The surface this binder covers is mostly helical. One stretch of helix mixes small and hydrophobic side chains with charged ones, and beside it lie a second helical segment and a few loop residues. The target is a YCII-related domain-containing protein from Pseudomonadota, possibly represented here by a single domain, and the binder is a nanobody of 122 residues.

Target sequence: MFVVLLTYTKPMDAVEAVRGIHREFLDRLYQQDILLASGPQIPKTGGVLIARGGRSKDELMDILREDPFYIQDMATYNIIEFDPVKHHAAIKDLL

Starting nanobody: QVQLQESGGGLVQAGDSLRLSCTTSGSTSNILAMGWFRQAPGEEREFGASIDYKGIIDYADSVKGRFTISRDNAKNTVYLQMNSLKAEDTAVYYCAAVLTSRSRPSDFEIYWGQGTQVTVSS

Predicted starting complex, target first:
Amino acid sequence: MFVVLLTYTKPMDAVEAVRGIHREFLDRLYQQDILLASGPQIPKTGGVLIARGGRSKDELMDILREDPFYIQDMATYNIIEFDPVKHHAAIKDLL
Amino acid sequence: QVQLQESGGGLVQAGDSLRLSCTTSGSTSNILAMGWFRQAPGEEREFGASIDYKGIIDYADSVKGRFTISRDNAKNTVYLQMNSLKAEDTAVYYCAAVLTSRSRPSDFEIYWGQGTQVTVSS
């Protein structure tokens, strides 16, 4: 599984004004069964994506390079790969 | 370079509707998105709604279902239709435009209008 940490590199007002194209990109990743969850950090210094396993970190980064937020340099991306050795039974088939 | 002119603010009663307009002039060919933000007295400016160059719309949770953003490209105008207004909607409303830089395409600039006051009395 992956945790992707986005850190905003532009003012929050600009990020919010263009967030729709980022959300449209994420919708495509949900449709491809790549993402499990996503949302703003608290406080809103960036975002978090939760991605399924089955790809390498490099393959996931290649996909994420198509994000309008990446292309427009709205955020930096930090990908953390982990082995979900313990997990809630409800998500066993989503890993 | 780009200039934003808001209009349509005023004093209304709770439950009323109001329509704000934002007309752009100057260099508009590189606008990525336009939006509406608001600032109540003593508060930070907050996001309300946006529409990007592809027509993708986004709303803050606090206004979703009550506010509608729209665009008329022939008039270079973005509208905010505000329905079922509440006292907590009282704020200065700012139009914003996000533009790309042609010399550095990854760079953004954000431009603000002067703001228009919306006051909702109970």

Residues are numbered sequentially along each chain, with no antibody numbering scheme. Every swap is in the binder, whose three variable loops are CDR1, CDR2 and CDR3. All structures and changes in binding described here are predictions, and none has been measured. The starting design, which is the best design so far as we begin, cannot be placed on the target with confidence.

Trial 1 makes two swaps in CDR2, S50→H and K54→N. With these introduced, the predicted affinity for the target falls. A small hydroxyl side chain becomes a ring, and a positive charge becomes a neutral amide. Neither version has a reliable pose, so there are no contacts to explain the drop.

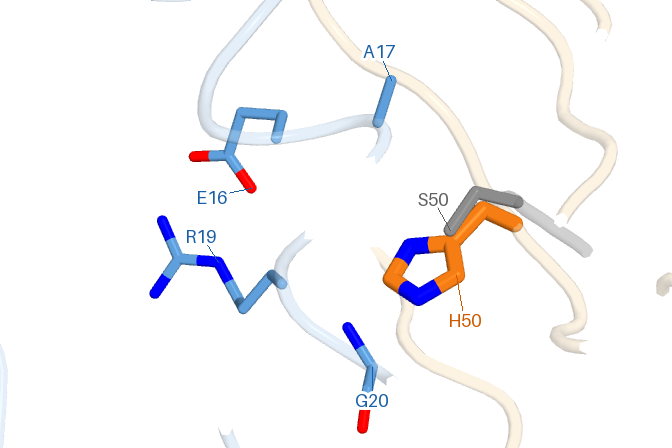
The S50→H swap near target E16, A17, R19 and G20, with the old side chain gray, the new one orange and the target's residues blue. Only one of the repeated predictions is pictured each time, with dashes for its possible hydrogen bonds; the description keeps to bonds found in a majority of the models.

Trial 2 pairs M34→V in CDR1 with S106→Q in CDR3. The computed change in binding is essentially none. Valine is shorter and more rigid than methionine, while glutamine reaches farther than serine, but the binder's placement remains uncertain and neither swap is kept.

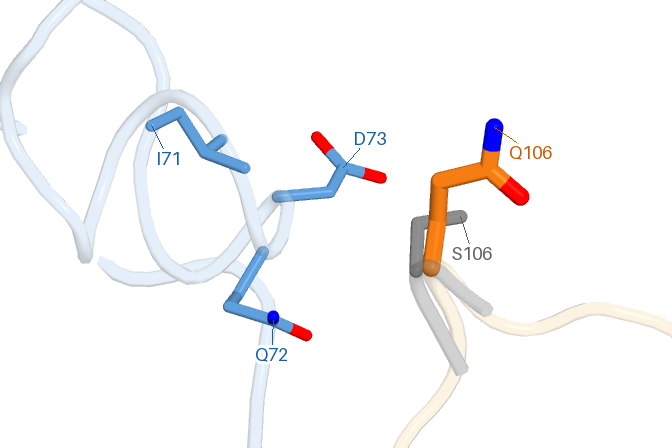
The S106→Q swap with target I71, Q72 and D73.

Trial 3 tries D58→Y in CDR2 and V98→T in CDR3. Edited this way, the binder is expected to bind less strongly. The first swap trades a negative charge for an aromatic ring, and the second puts a hydroxyl in place of a methyl group. Without a dependable structure, we cannot say which matters.

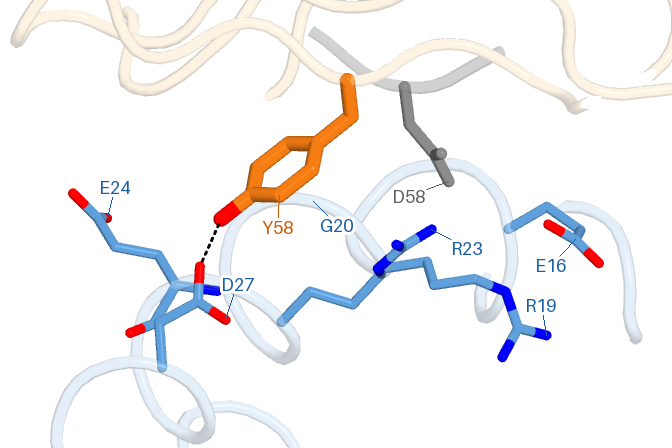
The D58→Y swap with target E16, R19, G20, R23, E24 and D27.

Trial 4 combines D58→N in CDR2 with F108→L in CDR3. Taken together, they appear neutral for predicted binding. Asparagine keeps the shape of aspartate without its charge, and leucine is a smaller hydrophobe than phenylalanine. The pose is still unresolved, and a neutral result in that state says little about what either position needs.

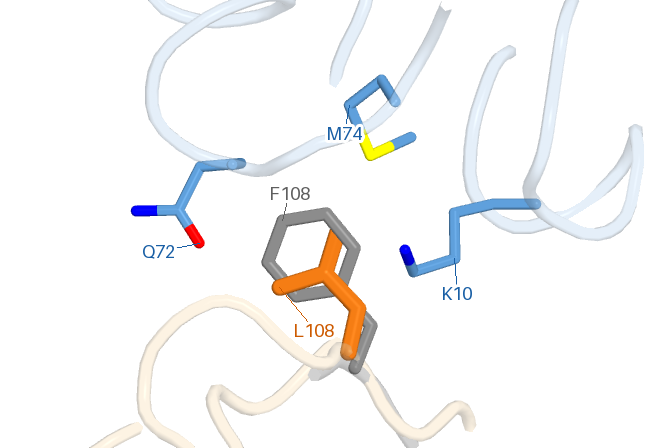
The F108→L swap with target K10, Q72 and M74.

Trial 5 makes S106→Q and I110→R, both in CDR3. The modelled affinity of this variant, set against the best design so far, comes out behind. Because the same glutamine was part of a neutral pair in trial 2, suspicion falls on the long, charged arginine, though no contacts are available to support that inference.

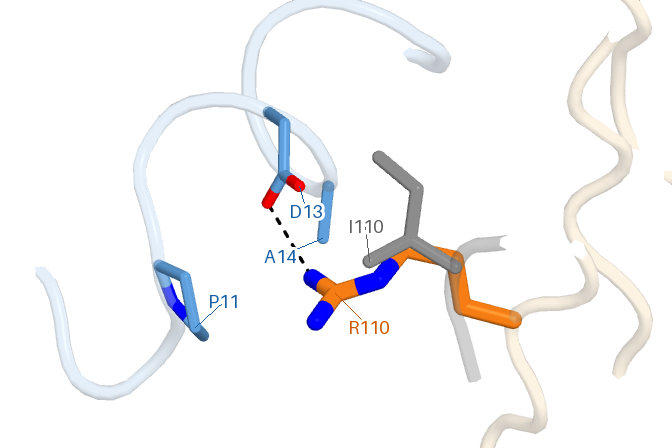
The I110→R swap with target P11, D13 and A14.

Trial 6 introduces S50→K and I56→M in CDR2. With them, predicted affinity falls. Both new side chains are long and flexible, and the lysine adds a charge. Again the binder has no trustworthy placement to interpret, and the starting design remains the best design so far.

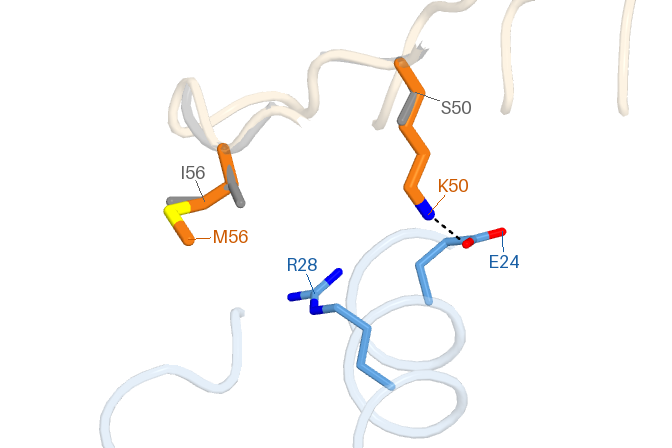
The S50→K and I56→M swaps with target E24 and R28, the old binder laid onto the new pose.

Trial 7 pairs S106→Q with F108→V in CDR3. The computed change in binding is a large increase, and the binder now has a confident pose. Its Q106 makes a backbone hydrogen bond with target K10, and its V108 packs against target K10 and M74. Valine may fit against the methionine and the hydrocarbon stem of the lysine where a bigger side chain would be awkward. The glutamine brought no gain with its earlier partners, which hints that valine matters, but valine has not been tested alone. Both swaps are carried forward.

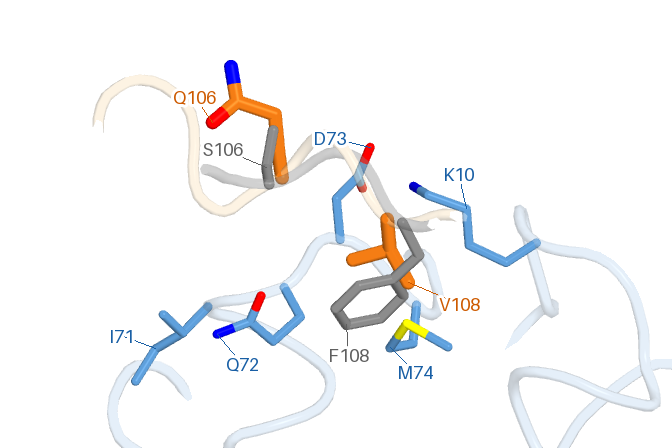
The F108→V and S106→Q swaps with target K10, I71, Q72, D73 and M74.

Trial 8 tries S50→K and I56→L in CDR2. So edited, the binder is predicted to bind far less strongly, and its pose becomes uncertain. Before the swaps, binder S50 lies against target A17 and hydrogen-bonds to its backbone, while binder I56 rests on target G20 and E24. A lysine charge could be hard to accommodate against alanine, and leucine branches farther from the backbone than isoleucine, so it may meet the helix differently. Either could be responsible.

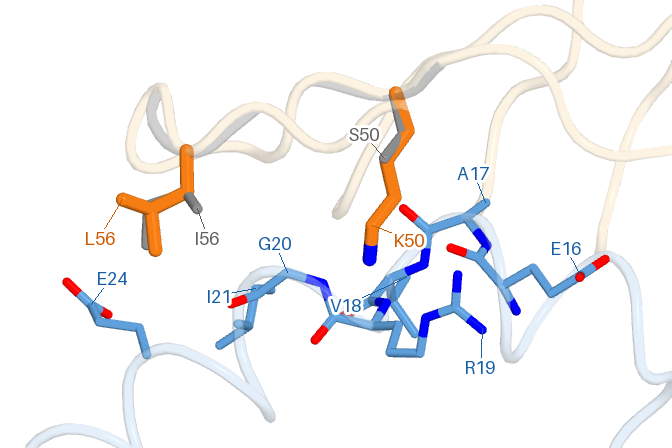
The I56→L and S50→K swaps with target E16, A17, V18, R19, G20, I21 and E24, the variant laid onto the earlier design's pose.

Trial 9 makes D58→E in CDR2 and V108→L in CDR3. Together these appear to disfavor predicted binding strongly, leaving no reliable pose. Binder D58 had formed salt bridges with target R19 and R23, and binder V108 had sat against target K10 and M74. Each swap preserves the chemistry and adds just one carbon. The likely lesson is that reach matters at one or both sites, since even a conservative replacement can misplace a charge or crowd a close fit.

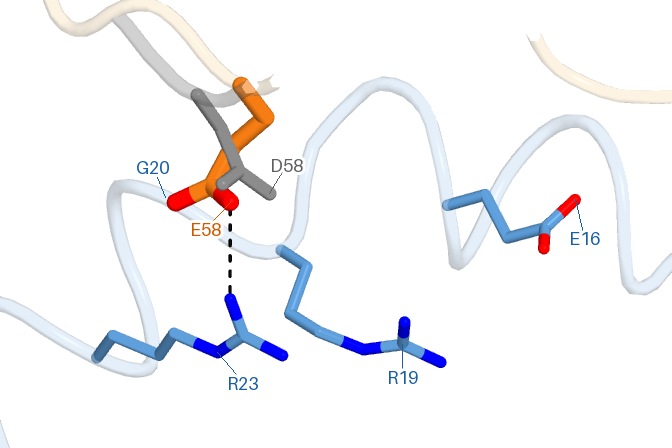
The D58→E swap with target E16, R19, G20 and R23.

Trial 10 combines S50→F in CDR2 with Q106→R in CDR3. Against the best design so far, this variant's predicted affinity comes out about even. Binder F50 still touches target A17 but cannot make serine's hydrogen bond. Binder R106 gives up the bond to target K10 and bonds to the backbone of target Y70 and I71 instead. Elsewhere, binder F37 and I110 lose their packing on target A17 and A14 respectively, and binder D107 comes close to the like-charged target D73. Gains and losses may cancel, and neither swap is kept. The tolerance of phenylalanine suggests that size alone does not explain the earlier results at position 50.

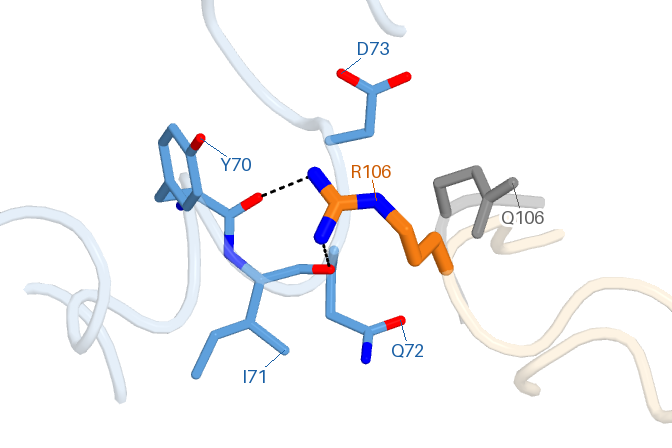
The Q106→R swap with target Y70, I71, Q72 and D73.

Trial 11 makes a single swap in CDR2, D52→A. With it, the predicted affinity rises. The aspartate had pressed against target I21, whereas the alanine only grazes it. Meanwhile binder I56 gains contact with target I21, and binder D58 with target G20. A carboxylate against a hydrophobic side chain sheds water without gaining a polar partner, so removing it plausibly lifts a penalty and lets its neighbors settle onto the helix. The gain belongs to this swap alone, and it is carried forward.

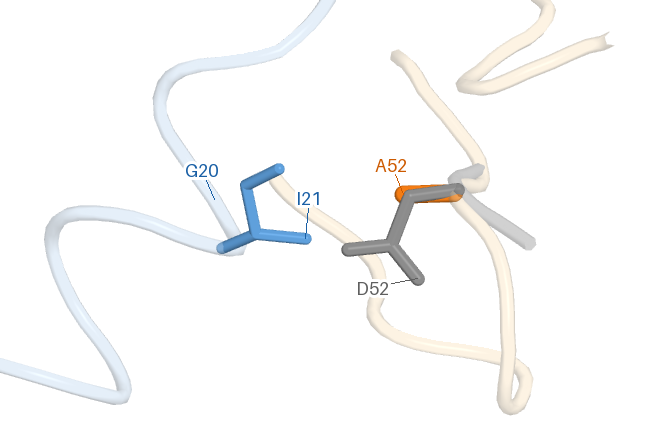
The D52→A swap with target G20 and I21.

Trial 12 pairs A33→M in CDR1 with I110→V in CDR3. The computed change in binding is a large decrease, with no dependable pose remaining. Binder A33 had packed against target V18, and binder I110 against target D13 and A14. Methionine's long chain may sit poorly at the first site, or the shorter valine may fail to reach across the second. The pair does not separate these possibilities.

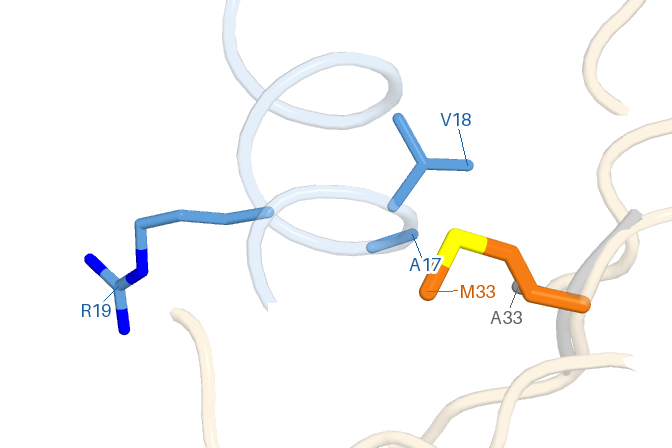
The A33→M swap with target A17, V18 and R19, the variant laid onto the earlier design's pose.

Trial 13 tries A33→L in CDR1 and K54→R in CDR2. With this edit, the binder is expected to bind more strongly. Binder L33 covers target A17 as well as V18, while position 54 makes no lasting target contact as either lysine or arginine. The surroundings adjust: binder L32 moves from target V18 to I21, binder Y59 gains a backbone hydrogen bond with target R19, and binder V108 gains contact with target Q72. Binder S50 loses its contacts with target A17. Broader hydrophobic cover by leucine is the likelier explanation, although the swaps are not tested apart. Both are kept.

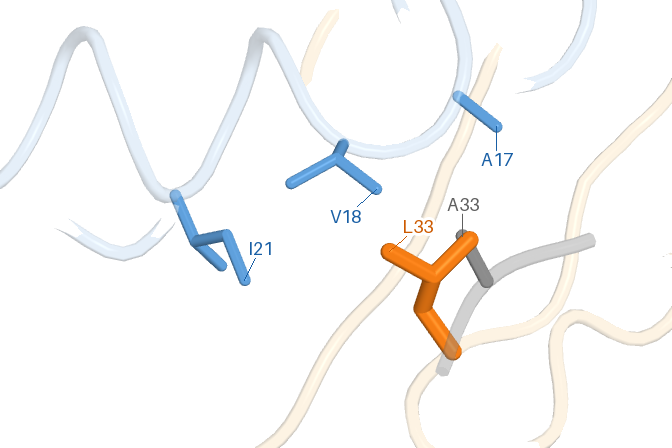
The A33→L swap with target A17, V18 and I21.

Trial 14 makes I57→T in CDR2 and I110→L in CDR3. As a pair, they appear to favor predicted binding. Position 57 has no consistent contact with the target before or after, and binder L110 lies on target D13 and A14 just as isoleucine did. The new interaction is elsewhere, a salt bridge between binder R54 and target E24. A small shift in the fit may bring those charges together, but the contacts do not reveal which swap causes it. Both join the best design so far.

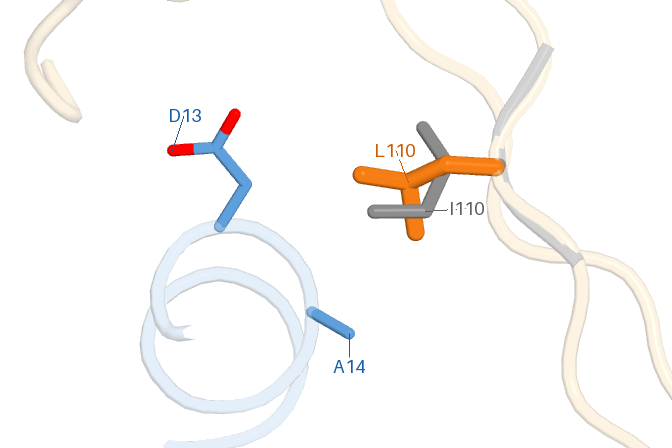
The I110→L swap with target D13 and A14.

Trial 15 combines L33→R in CDR1 with I56→L in CDR2. The variant's modelled affinity comes out far behind the best design so far, and its placement is no longer reliable. Binder L33 had covered target A17 and V18, nonpolar side chains that offer arginine nothing to pair with. Binder I56 had packed against target I21 and E24. Leucine at 56 also featured in the large loss of trial 8, so both swaps are plausible causes.

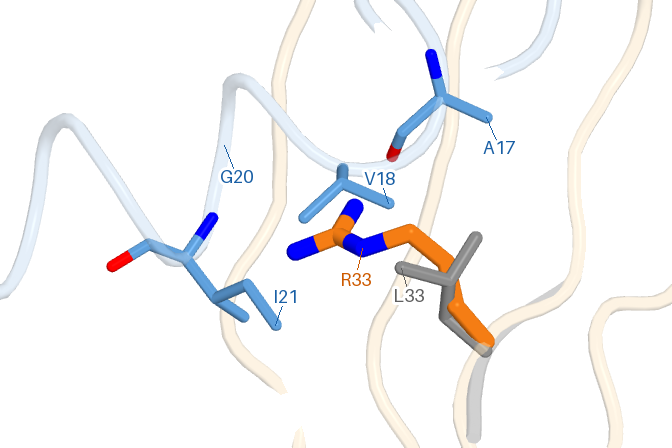
The L33→R swap with target A17, V18, G20 and I21, the variant laid onto the earlier design's pose.

Trial 16 introduces L32→P in CDR1 and P105→T in CDR3. With these, predicted affinity falls sharply and the pose again becomes uncertain. Binder L32 had spanned target I21 and Q72, while binder P105 had rested on target I71 and made a backbone hydrogen bond with Q72. Proline restricts the backbone, so adding one to a loop and removing one from another could reshape both, besides giving up hydrophobic contact.

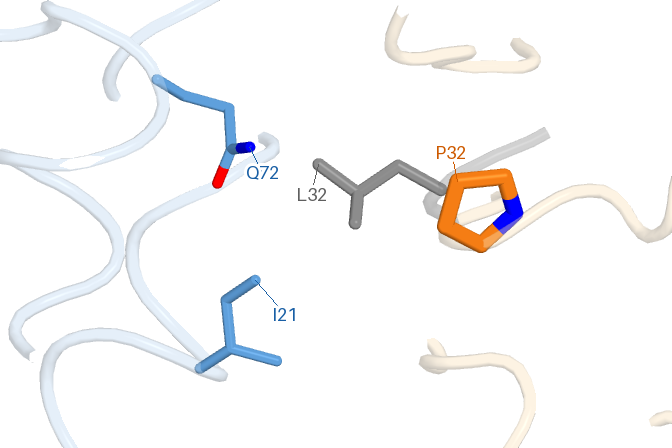
The L32→P swap with target I21 and Q72, the variant laid onto the earlier design's pose.

The best design overall is the one from trial 14, carrying A33→L, D52→A, K54→R, I57→T, S106→Q, F108→V and I110→L. It has a confidently modelled interface and is predicted to bind far better than the start.

Final nanobody: QVQLQESGGGLVQAGDSLRLSCTTSGSTSNILLMGWFRQAPGEEREFGASIAYRGITDYADSVKGRFTISRDNAKNTVYLQMNSLKAEDTAVYYCAAVLTSRSRPQDVELYWGQGTQVTVSS

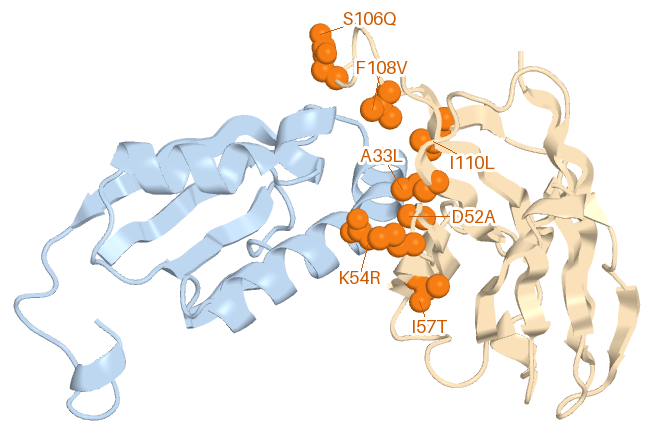
The whole final complex, with the target pale blue, the binder pale orange and the side chains that differ from the start as orange spheres.

On this target, the predictions favor a hydrophobic center with well-placed charges around it. The center is target A17, V18 and I21, covered by binder L32, L33, Y53 and I56, with a small, uncharged residue preferred at binder position 52. The framework helps too: binder F37 and F47 lie against target A17, and W112 joins L110 over target D13. Around this center, binder D58 pairs with target R19 and R23, binder R45 with target D13, and binder R54 with target E24, although that arginine also sits near the like-charged target R28. In CDR3, the predictions favor proline at 105 against target I71 and Q72, a compact valine at 108 against target Q72 and M74, and leucine at 110 against target D13 and A14.

The clearest thing to avoid is a charge against the hydrophobic center, as the predicted gain from removing binder D52 suggests. The other cautions come from paired swaps and are less certain: lysine at binder position 50, arginine or methionine at 33, leucine at 56, longer side chains at 58 and 108, valine or arginine at 110, and adding or removing proline in the contacting loops. Even swaps between similar residues accompany large predicted losses here, so side-chain shape and reach deserve as much attention as chemical class.